A helical minibinder against a coral glutathione S-transferase-like protein

The target, glutathione S-transferase-like isoform X1 from Scleractinia, is represented by this sequence: MIVDSTHDLRAKLIRIRFESDPDKKENLIKDFYDNELPARLGGYKAVLKDKDFLVGDKLTYADIALFELLNSFLADGEPVVPKELEKFPLLVEYYKRVLSVPQINDWVVNRDKCSLFP

The starting design is a 64-residue minibinder: SKTKEEIKEEKLKKLRAIKNNDVSLIELAIEEIEENGGSKGAKAYLDRVIDFYDSAIEMIEKEQ

The predicted pose of the binder on its target:
């Protein structure tokens, strides 16, 4: 389930953020970006396929869960696609689709810029 | 140099800010989802996210 998967990622990110041993923390960050995140993004792409939204043609709370995760990489409107998302152009297109909802767009522009991602 | 208490409070401040961002996005999205006839359960999802962050905050508050 997408919602459960995004929550698993949040739990891992909190663990990494609170790791006090700098060498262990560096290794956890490397493993997350090299292995965990690409595997999860591949799963999200597979569930999305050619649909507009995760469940179908309407926005649901599953999309909000995934959007929050993607917004951590894609916020602030930079035209440059982050390295982590270069292999997932369909997820970038999806993110832009959710971002195009006016209230969500306004929220992103006005949000406090903070993230679980290191 | 910062004390252990100062580091703990910085972590809590950051985590509360992240919670508030996620909650505010979900609260706004609930209205949009209902307007578009989206799936039910968005409020239960919001409660789950609040519980997640509150549990994490509690764990940090209790650390020695």
């Amino acid at each position: 389930m997408i919602v459960d998967s995004t929550h698993d990622l949040r739990a891992k990110l909190i663990r990494i953020r609170f790791e006090s041993d700098p060498d262990k923390k560096e290794n956890l960050i490397k493993d997350f970006y090299d292995n965990e995140l690409p595997a999860r993004l591949g799963g999200y792409k597979a569930v999305l396929k050619d649909k507009d939204f995760l469940v179908g043609d309407k926005l649901t709370y599953a999309d909000i869960a995934l959007f929050e995760l993607l917004n951590s990489f894609l916020a602030d409107g930079e035209p440059v696609v982050p390295k982590e998302l270069e292999k997932f152009p369909l997820l970038v297109e999806y993110y832009k689709r959710v971002l195009s909802v006016p209230q969500i767009n306004d929220w992103v522009v006005n949000r406090d810029k903070c993230s679980l991602f290191p | 140099s910062k004390t252990k208490e100062e580091i703990k409070e910085e972590k809590l401040k950051k985590l509360r800010a992240i919670k508030n961002n996620d909650v505010s996005l979900i609260e706004l999205a609930i209205e949009e989802i209902e307007e578009n006839g989206g799936s039910k359960g968005a409020k239960a999802y919001l409660d789950r996210v609040i519980d997640f962050y509150d549990s994490a905050i509690e764990m940090i508050e209790k650390e020695q």

The site is mostly helical. It includes a stretch of the target from Val3 to Phe18, a patch from Leu59 to Glu68, and a helix bearing Trp107 that leads into a loop around Ser115. Two binder helices lie against it. All structures and changes in binding described here are computed, not measured.

The first step is Arg48→Gly, in the binder's second helix, where the arginine forms a salt bridge with target Asp4 and rests on His7. Swap in glycine and the binder ends up a far weaker one in the prediction. No reliable pose emerges. Glycine removes the side chain and may also loosen the helix.

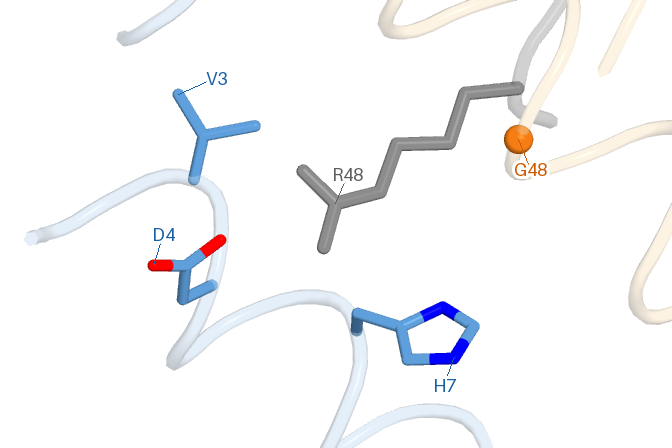
Arg48→Gly near target Val3, Asp4 and His7, with the old side chain in gray, the new in orange and target residues in blue. In every panel, a dashed line is a polar contact in that particular model; the discussion ignores those that don't recur across predictions.

Arg48→Ser replaces the same partner of Asp4 and His7. Predicted affinity is about unchanged, and arginine stays. Serine hydrogen-bonds to target His7, so the salt bridge appears dispensable, and glycine's cost may lie in flexibility or in leaving His7 unpartnered.

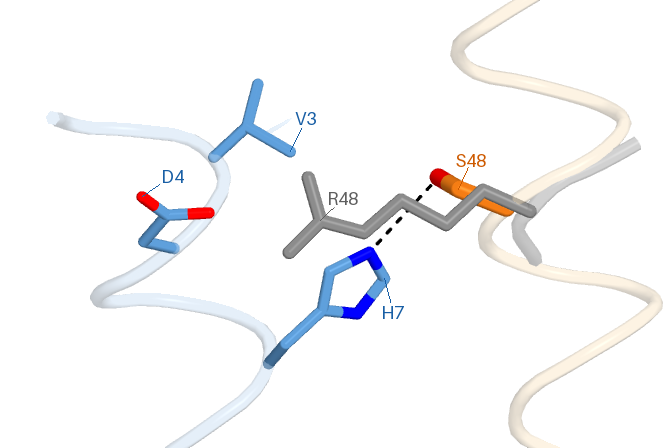
Arg48→Ser near target Val3, Asp4 and His7.

Ile60→Phe alters a second-helix residue lying against target Phe18. When it is introduced into the running best, modelled binding is essentially unchanged, and it is not kept. The ring meets the same partner, which either hydrophobic side chain seems to satisfy.

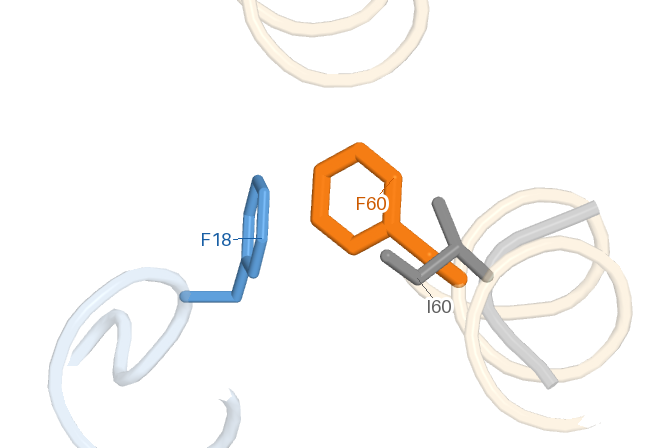
Ile60→Phe beside target Phe18.

Val49→Met lengthens a second-helix residue that grazes target His7. The predicted interaction is undisturbed, and valine remains. Methionine reaches target Arg10, but a flexible chain against a charged residue probably gains little.

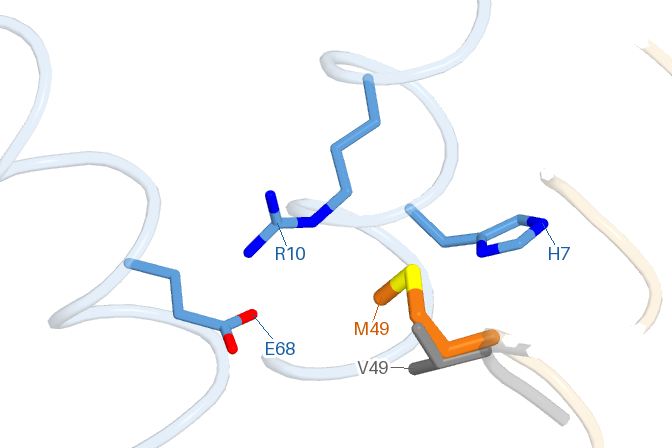
Val49→Met with target His7, Arg10 and Glu68.

Leu28→Phe falls in the first helix, where leucine sits on target Gln103 and Trp107. Swap it in and the binder is expected to bind much like the running best, which stands. The ring keeps Trp107 but leaves Gln103, so the extra bulk seems merely tolerated.

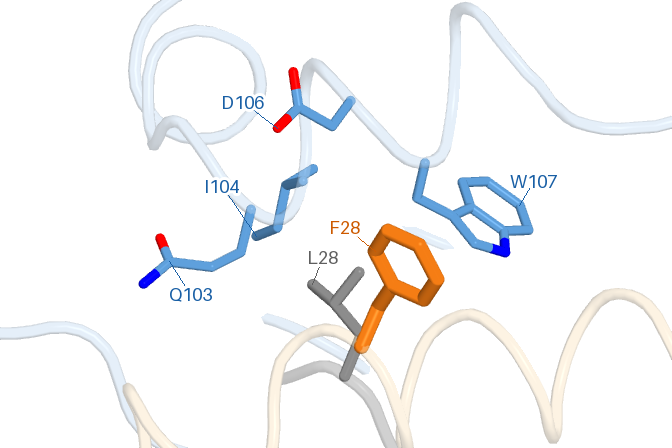
Leu28→Phe with target Gln103, Ile104 and Trp107.

Ile18→Tyr, Leu25→Val and Ile26→Phe come together in the first helix. Ile18 lies on target Cys114, Ser115 and Leu116; Leu25 nestles among Ile64, Phe67, Glu68 and Trp107; Ile26 brushes Ile64. Predicted affinity is reduced, and the set is dropped. The complex cannot be modelled with confidence. Crowding by the rings or a gap left by valine could be responsible.

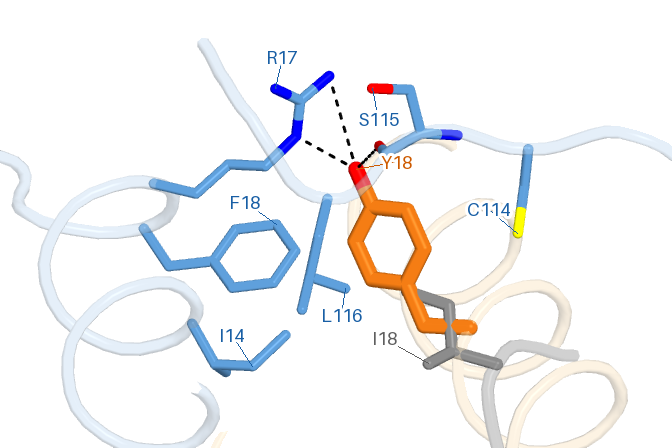
Ile18→Tyr with target Ile14, Phe18, Cys114, Ser115 and Leu116.

Ala42→Val enlarges a second-helix residue just within reach of target Tyr61. With it introduced, computed binding is essentially the same, and alanine is retained. Valine sits more fully on the ring, a gain perhaps offset by its poorer fit to a helix.

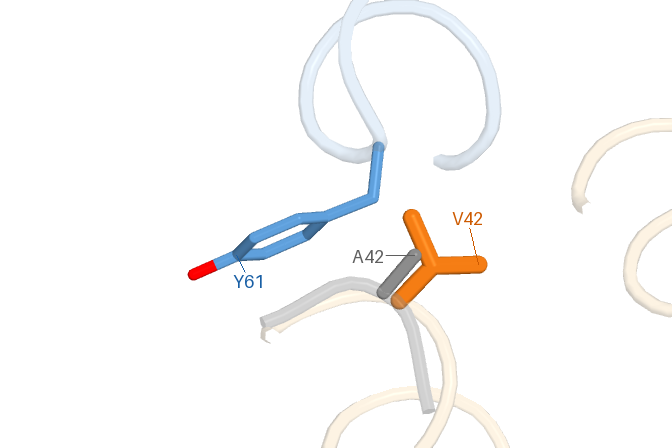
Ala42→Val beside target Tyr61.

Tyr53→Phe removes a hydroxyl from a second-helix residue that skims target Arg10 and Leu116. Due to this substitution, the predicted interaction is greatly reinforced, and the variant becomes the running best. Phenylalanine settles on target Ile14, while binder Lys14 and Ile18 gain contact with Phe18, and Lys11 hydrogen-bonds to Ser20. Without a hydroxyl to keep solvated, the ring can probably enter this hydrophobic patch more easily.

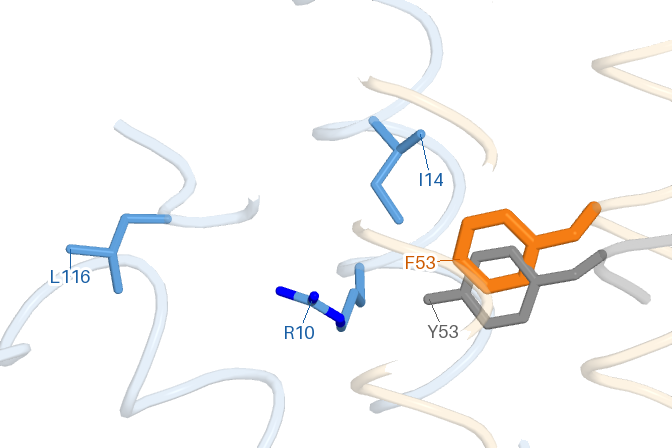
Tyr53→Phe with target Arg10, Ile14 and Leu116.

Lys14→Glu reverses a charge in the first helix. The lysine now lies along target Phe18 and Ser115 and hydrogen-bonds to the backbone of Cys114 and Leu116. Swap in glutamate and the modelled binder ends up far weaker, so lysine stays. Glutamate forms a salt bridge with target Arg17 but gives up the lysine's contacts, and binder Lys11 and Ile18 lose Ser20 and Phe18, respectively. In this setting, the bridge apparently cannot repay those losses.

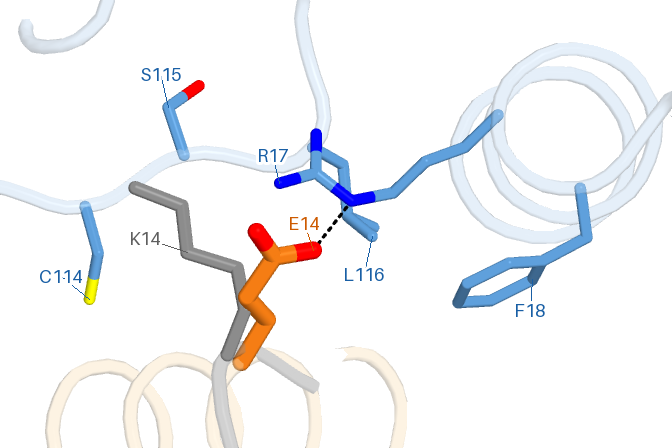
Lys14→Glu with target Arg17, Phe18, Cys114, Ser115 and Leu116.

The next step combines Asp22→His, Glu32→Asn and Ser39→Val. In the first helix, Asp22 pairs with target Arg10, close to the like-charged Glu68, and Glu32 grazes Gln103; Ser39, in a loop, brushes Tyr61. Affinity is computed to fall, and none is kept. Histidine hydrogen-bonds to Glu68 and asparagine to Gln103, while valine finds no lasting partner. Losing the Arg10 salt bridge may outweigh the new bonds, though no substitution is tested alone.

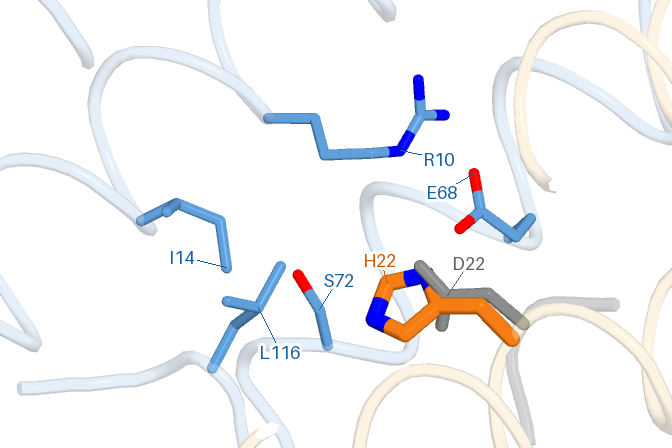
Asp22→His with target Arg10 and Glu68.

Asn21→Leu, Asp22→Tyr and Ile26→Met all fall in the first helix. Asn21 touches target Trp107 and Arg111 and hydrogen-bonds to Ser115 and the Asp112 backbone; Asp22 pairs with Arg10; Ile26 skims Ile64 and Glu68. When these enter the running best, predicted binding is severely weakened, and they are discarded. No dependable pose results. Plausibly, leucine and tyrosine cannot replace the polar links, but the blame cannot be apportioned.

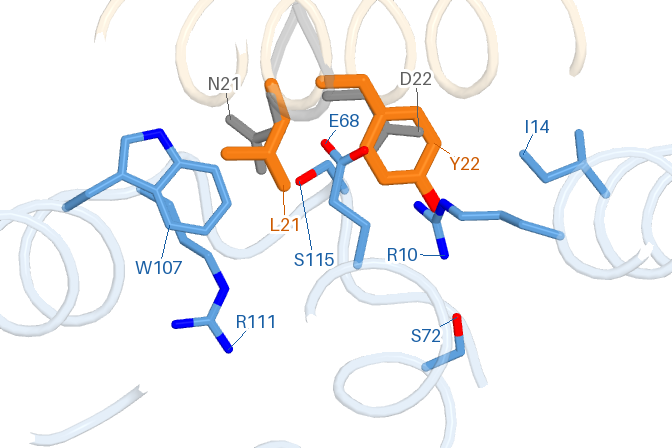
Asp22→Tyr and Asn21→Leu, laid onto the earlier design's pose, with target Arg10, Glu68, Trp107, Arg111 and Ser115.

Glu34→Lys changes a loop residue that rests on target Tyr61 and hydrogen-bonds to its backbone. The modelled interaction is badly undermined, so glutamate remains. Lysine makes no sustained contact with the target. A carboxylate can accept a backbone hydrogen bond where lysine cannot, and the swap probably unmoors the loop.

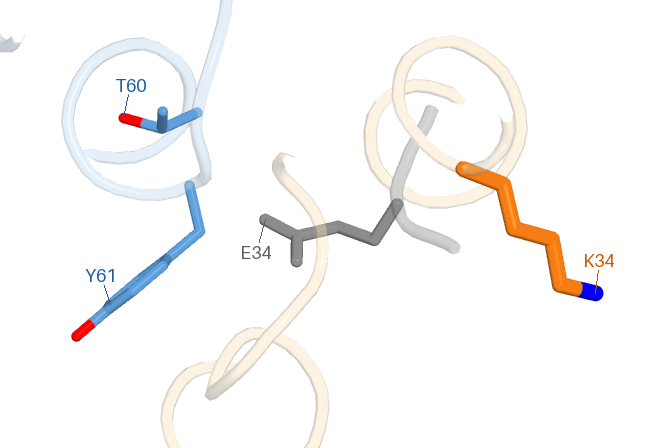
Glu34→Lys with target Thr60 and Tyr61.

Lys11→Arg, Leu25→Ala and Glu34→Leu follow together. Lys11, in the first helix, touches target Phe18 and bonds to Ser20; Leu25 fills the space among Ile64, Phe67, Glu68 and Trp107; Glu34 holds Tyr61. Swap them in and the binder is predicted to be far weaker, leaving the running best in place. Its position on the target is uncertain. A cavity left by alanine and the loss of the loop's carboxylate are both candidate causes.

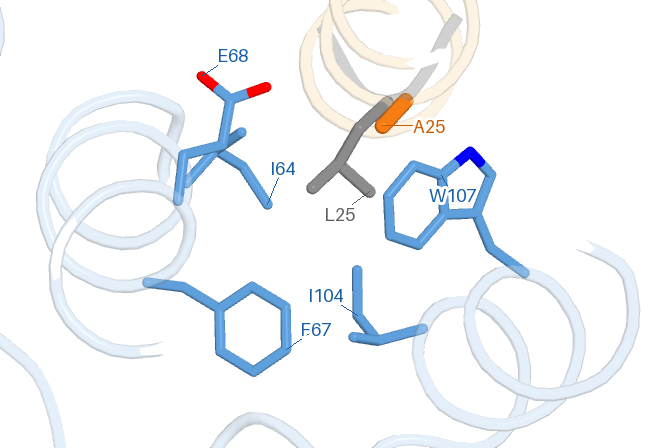
Leu25→Ala, laid onto the earlier design's pose, with target Ile64, Phe67, Glu68 and Trp107.

Lys14→Glu returns alongside Tyr45→Trp and Ala56→Val, both in the second helix. Lys14 holds target Phe18 and the Cys114–Leu116 loop; Tyr45 touches Val3, His7, Tyr61 and Ala65 and hydrogen-bonds to Glu68; Ala56 grazes Arg15. Predicted affinity is improved, and all three pass into the running best.

Tryptophan covers target Val3, Tyr61, Ile64 and Ala65, while valine still only grazes Arg15. Glutamate pairs with Arg17 and this time also bonds to Ser115, and binder Glu63 gains a hydrogen bond to Ser20. The broader ring may suit its largely nonpolar patch, but neither second-helix change is isolated. Since Lys14→Glu alone was unfavorable, its effect may depend on its companions, or they may simply outweigh it.

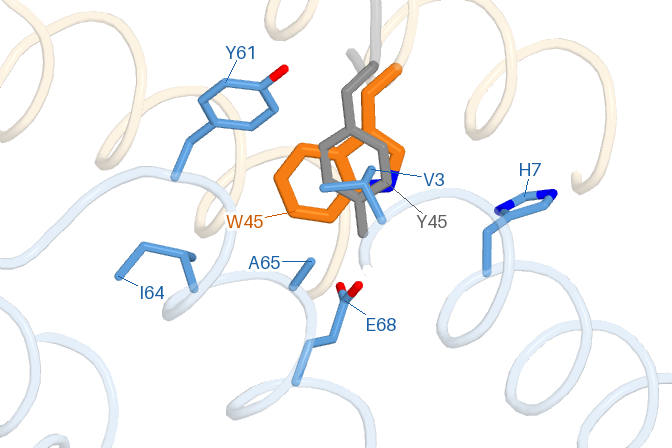
Tyr45→Trp with target Val3, Tyr61, Ile64, Ala65 and Glu68.

Met59→Glu puts a charge at a second-helix position with no regular target contact. Once it is introduced, expected binding is essentially unchanged, and methionine stays. A salt bridge forms with target Arg15, perhaps offset by losses elsewhere, including binder Leu25's contact with Phe67.

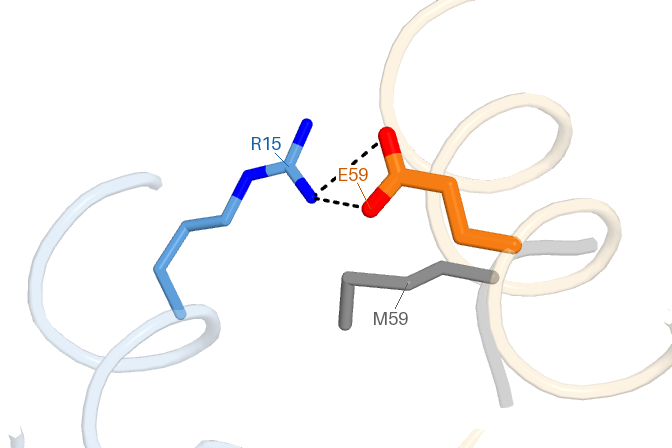
Met59→Glu beside target Arg15.

Glu32→Leu replaces the first-helix residue that just reaches target Gln103. Due to this substitution, the computed interaction is undermined, and it is set aside. Leucine lies against target Leu59, Gln103 and Ile104, but binder Glu14 loses Ser115, Asn21 loses Arg111 and Glu34 slips off Tyr61. The added packing may pull the helix out of position.

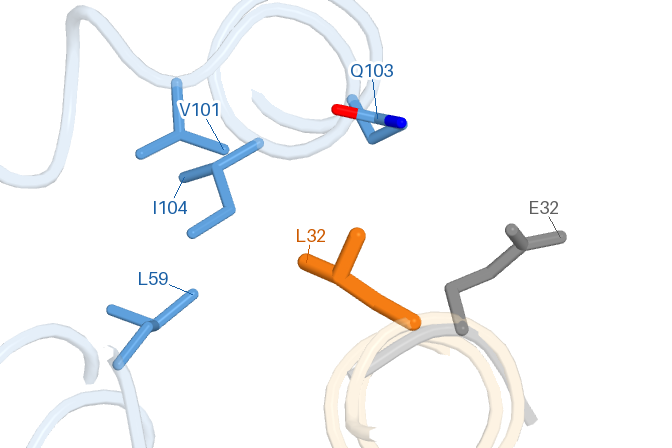
Glu32→Leu with target Leu59, Val101, Gln103 and Ile104.

Glu14→Gln, Leu28→Gln and Glu32→Asp all alter the first helix. Glu14 links target Arg17 and Ser115; Leu28 lies on Gln103, Ile104 and Trp107; Glu32 skims Gln103. Swap them in and the predicted binder ends up much weaker, so none is adopted. Gln14 touches Phe18 and keeps a hydrogen bond to Arg17 without the charge pairing, Gln28 scarcely reaches the target, and Asp32 rests on Gln103. Lost hydrophobic packing and the lost salt bridge may both contribute.

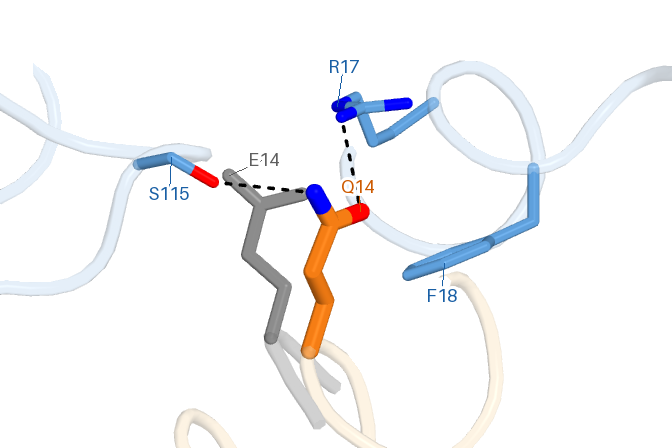
Glu14→Gln with target Arg17, Phe18 and Ser115.

The best design overall carries Lys14→Glu, Tyr45→Trp, Tyr53→Phe and Ala56→Val. It has a confidently modelled interface and is predicted to bind far better than the start: SKTKEEIKEEKLKELRAIKNNDVSLIELAIEEIEENGGSKGAKAWLDRVIDFFDSVIEMIEKEQ

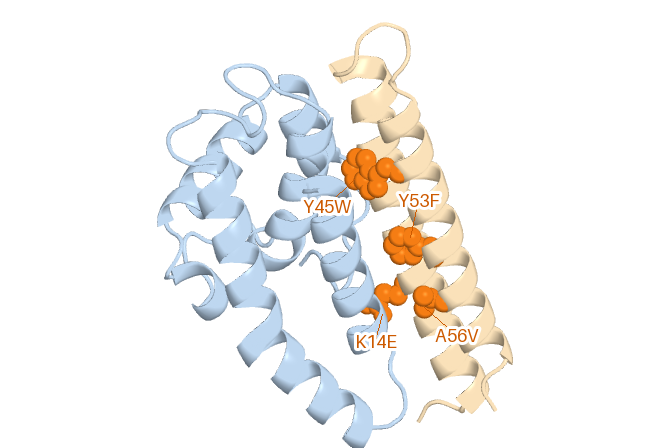
The final complex, with the target in pale blue, the binder in pale orange and side chains that differ from the start as orange spheres.

The predictions favor hydrophobic side chains on the target's nonpolar patches. Phenylalanine at binder position 53, against target Ile14, has the clearest support. Leu15, Ile18 and Ile60 cover target Phe18, Leu25 and Leu28 meet Trp107 and its neighbors, and Trp45 spans Val3, Tyr61, Ile64 and Ala65, though the evidence for positions 18, 25 and 45 comes from combined substitutions.

Among polar binder residues, the predictions favor Glu34 at target Tyr61 and, less directly, Asn21 at the Asp112 backbone and Asp22 at Arg10. Glu14, facing Arg17, is favored only together with Trp45 and Val56. The predictions argue against glycine at 48, lysine at 34, leucine at 32 and, tentatively, shrinking Leu25 or making Leu28 polar. Extra bulk at 28, 42, 49 or 60 and a new salt bridge at 59 bring no clear predicted gain.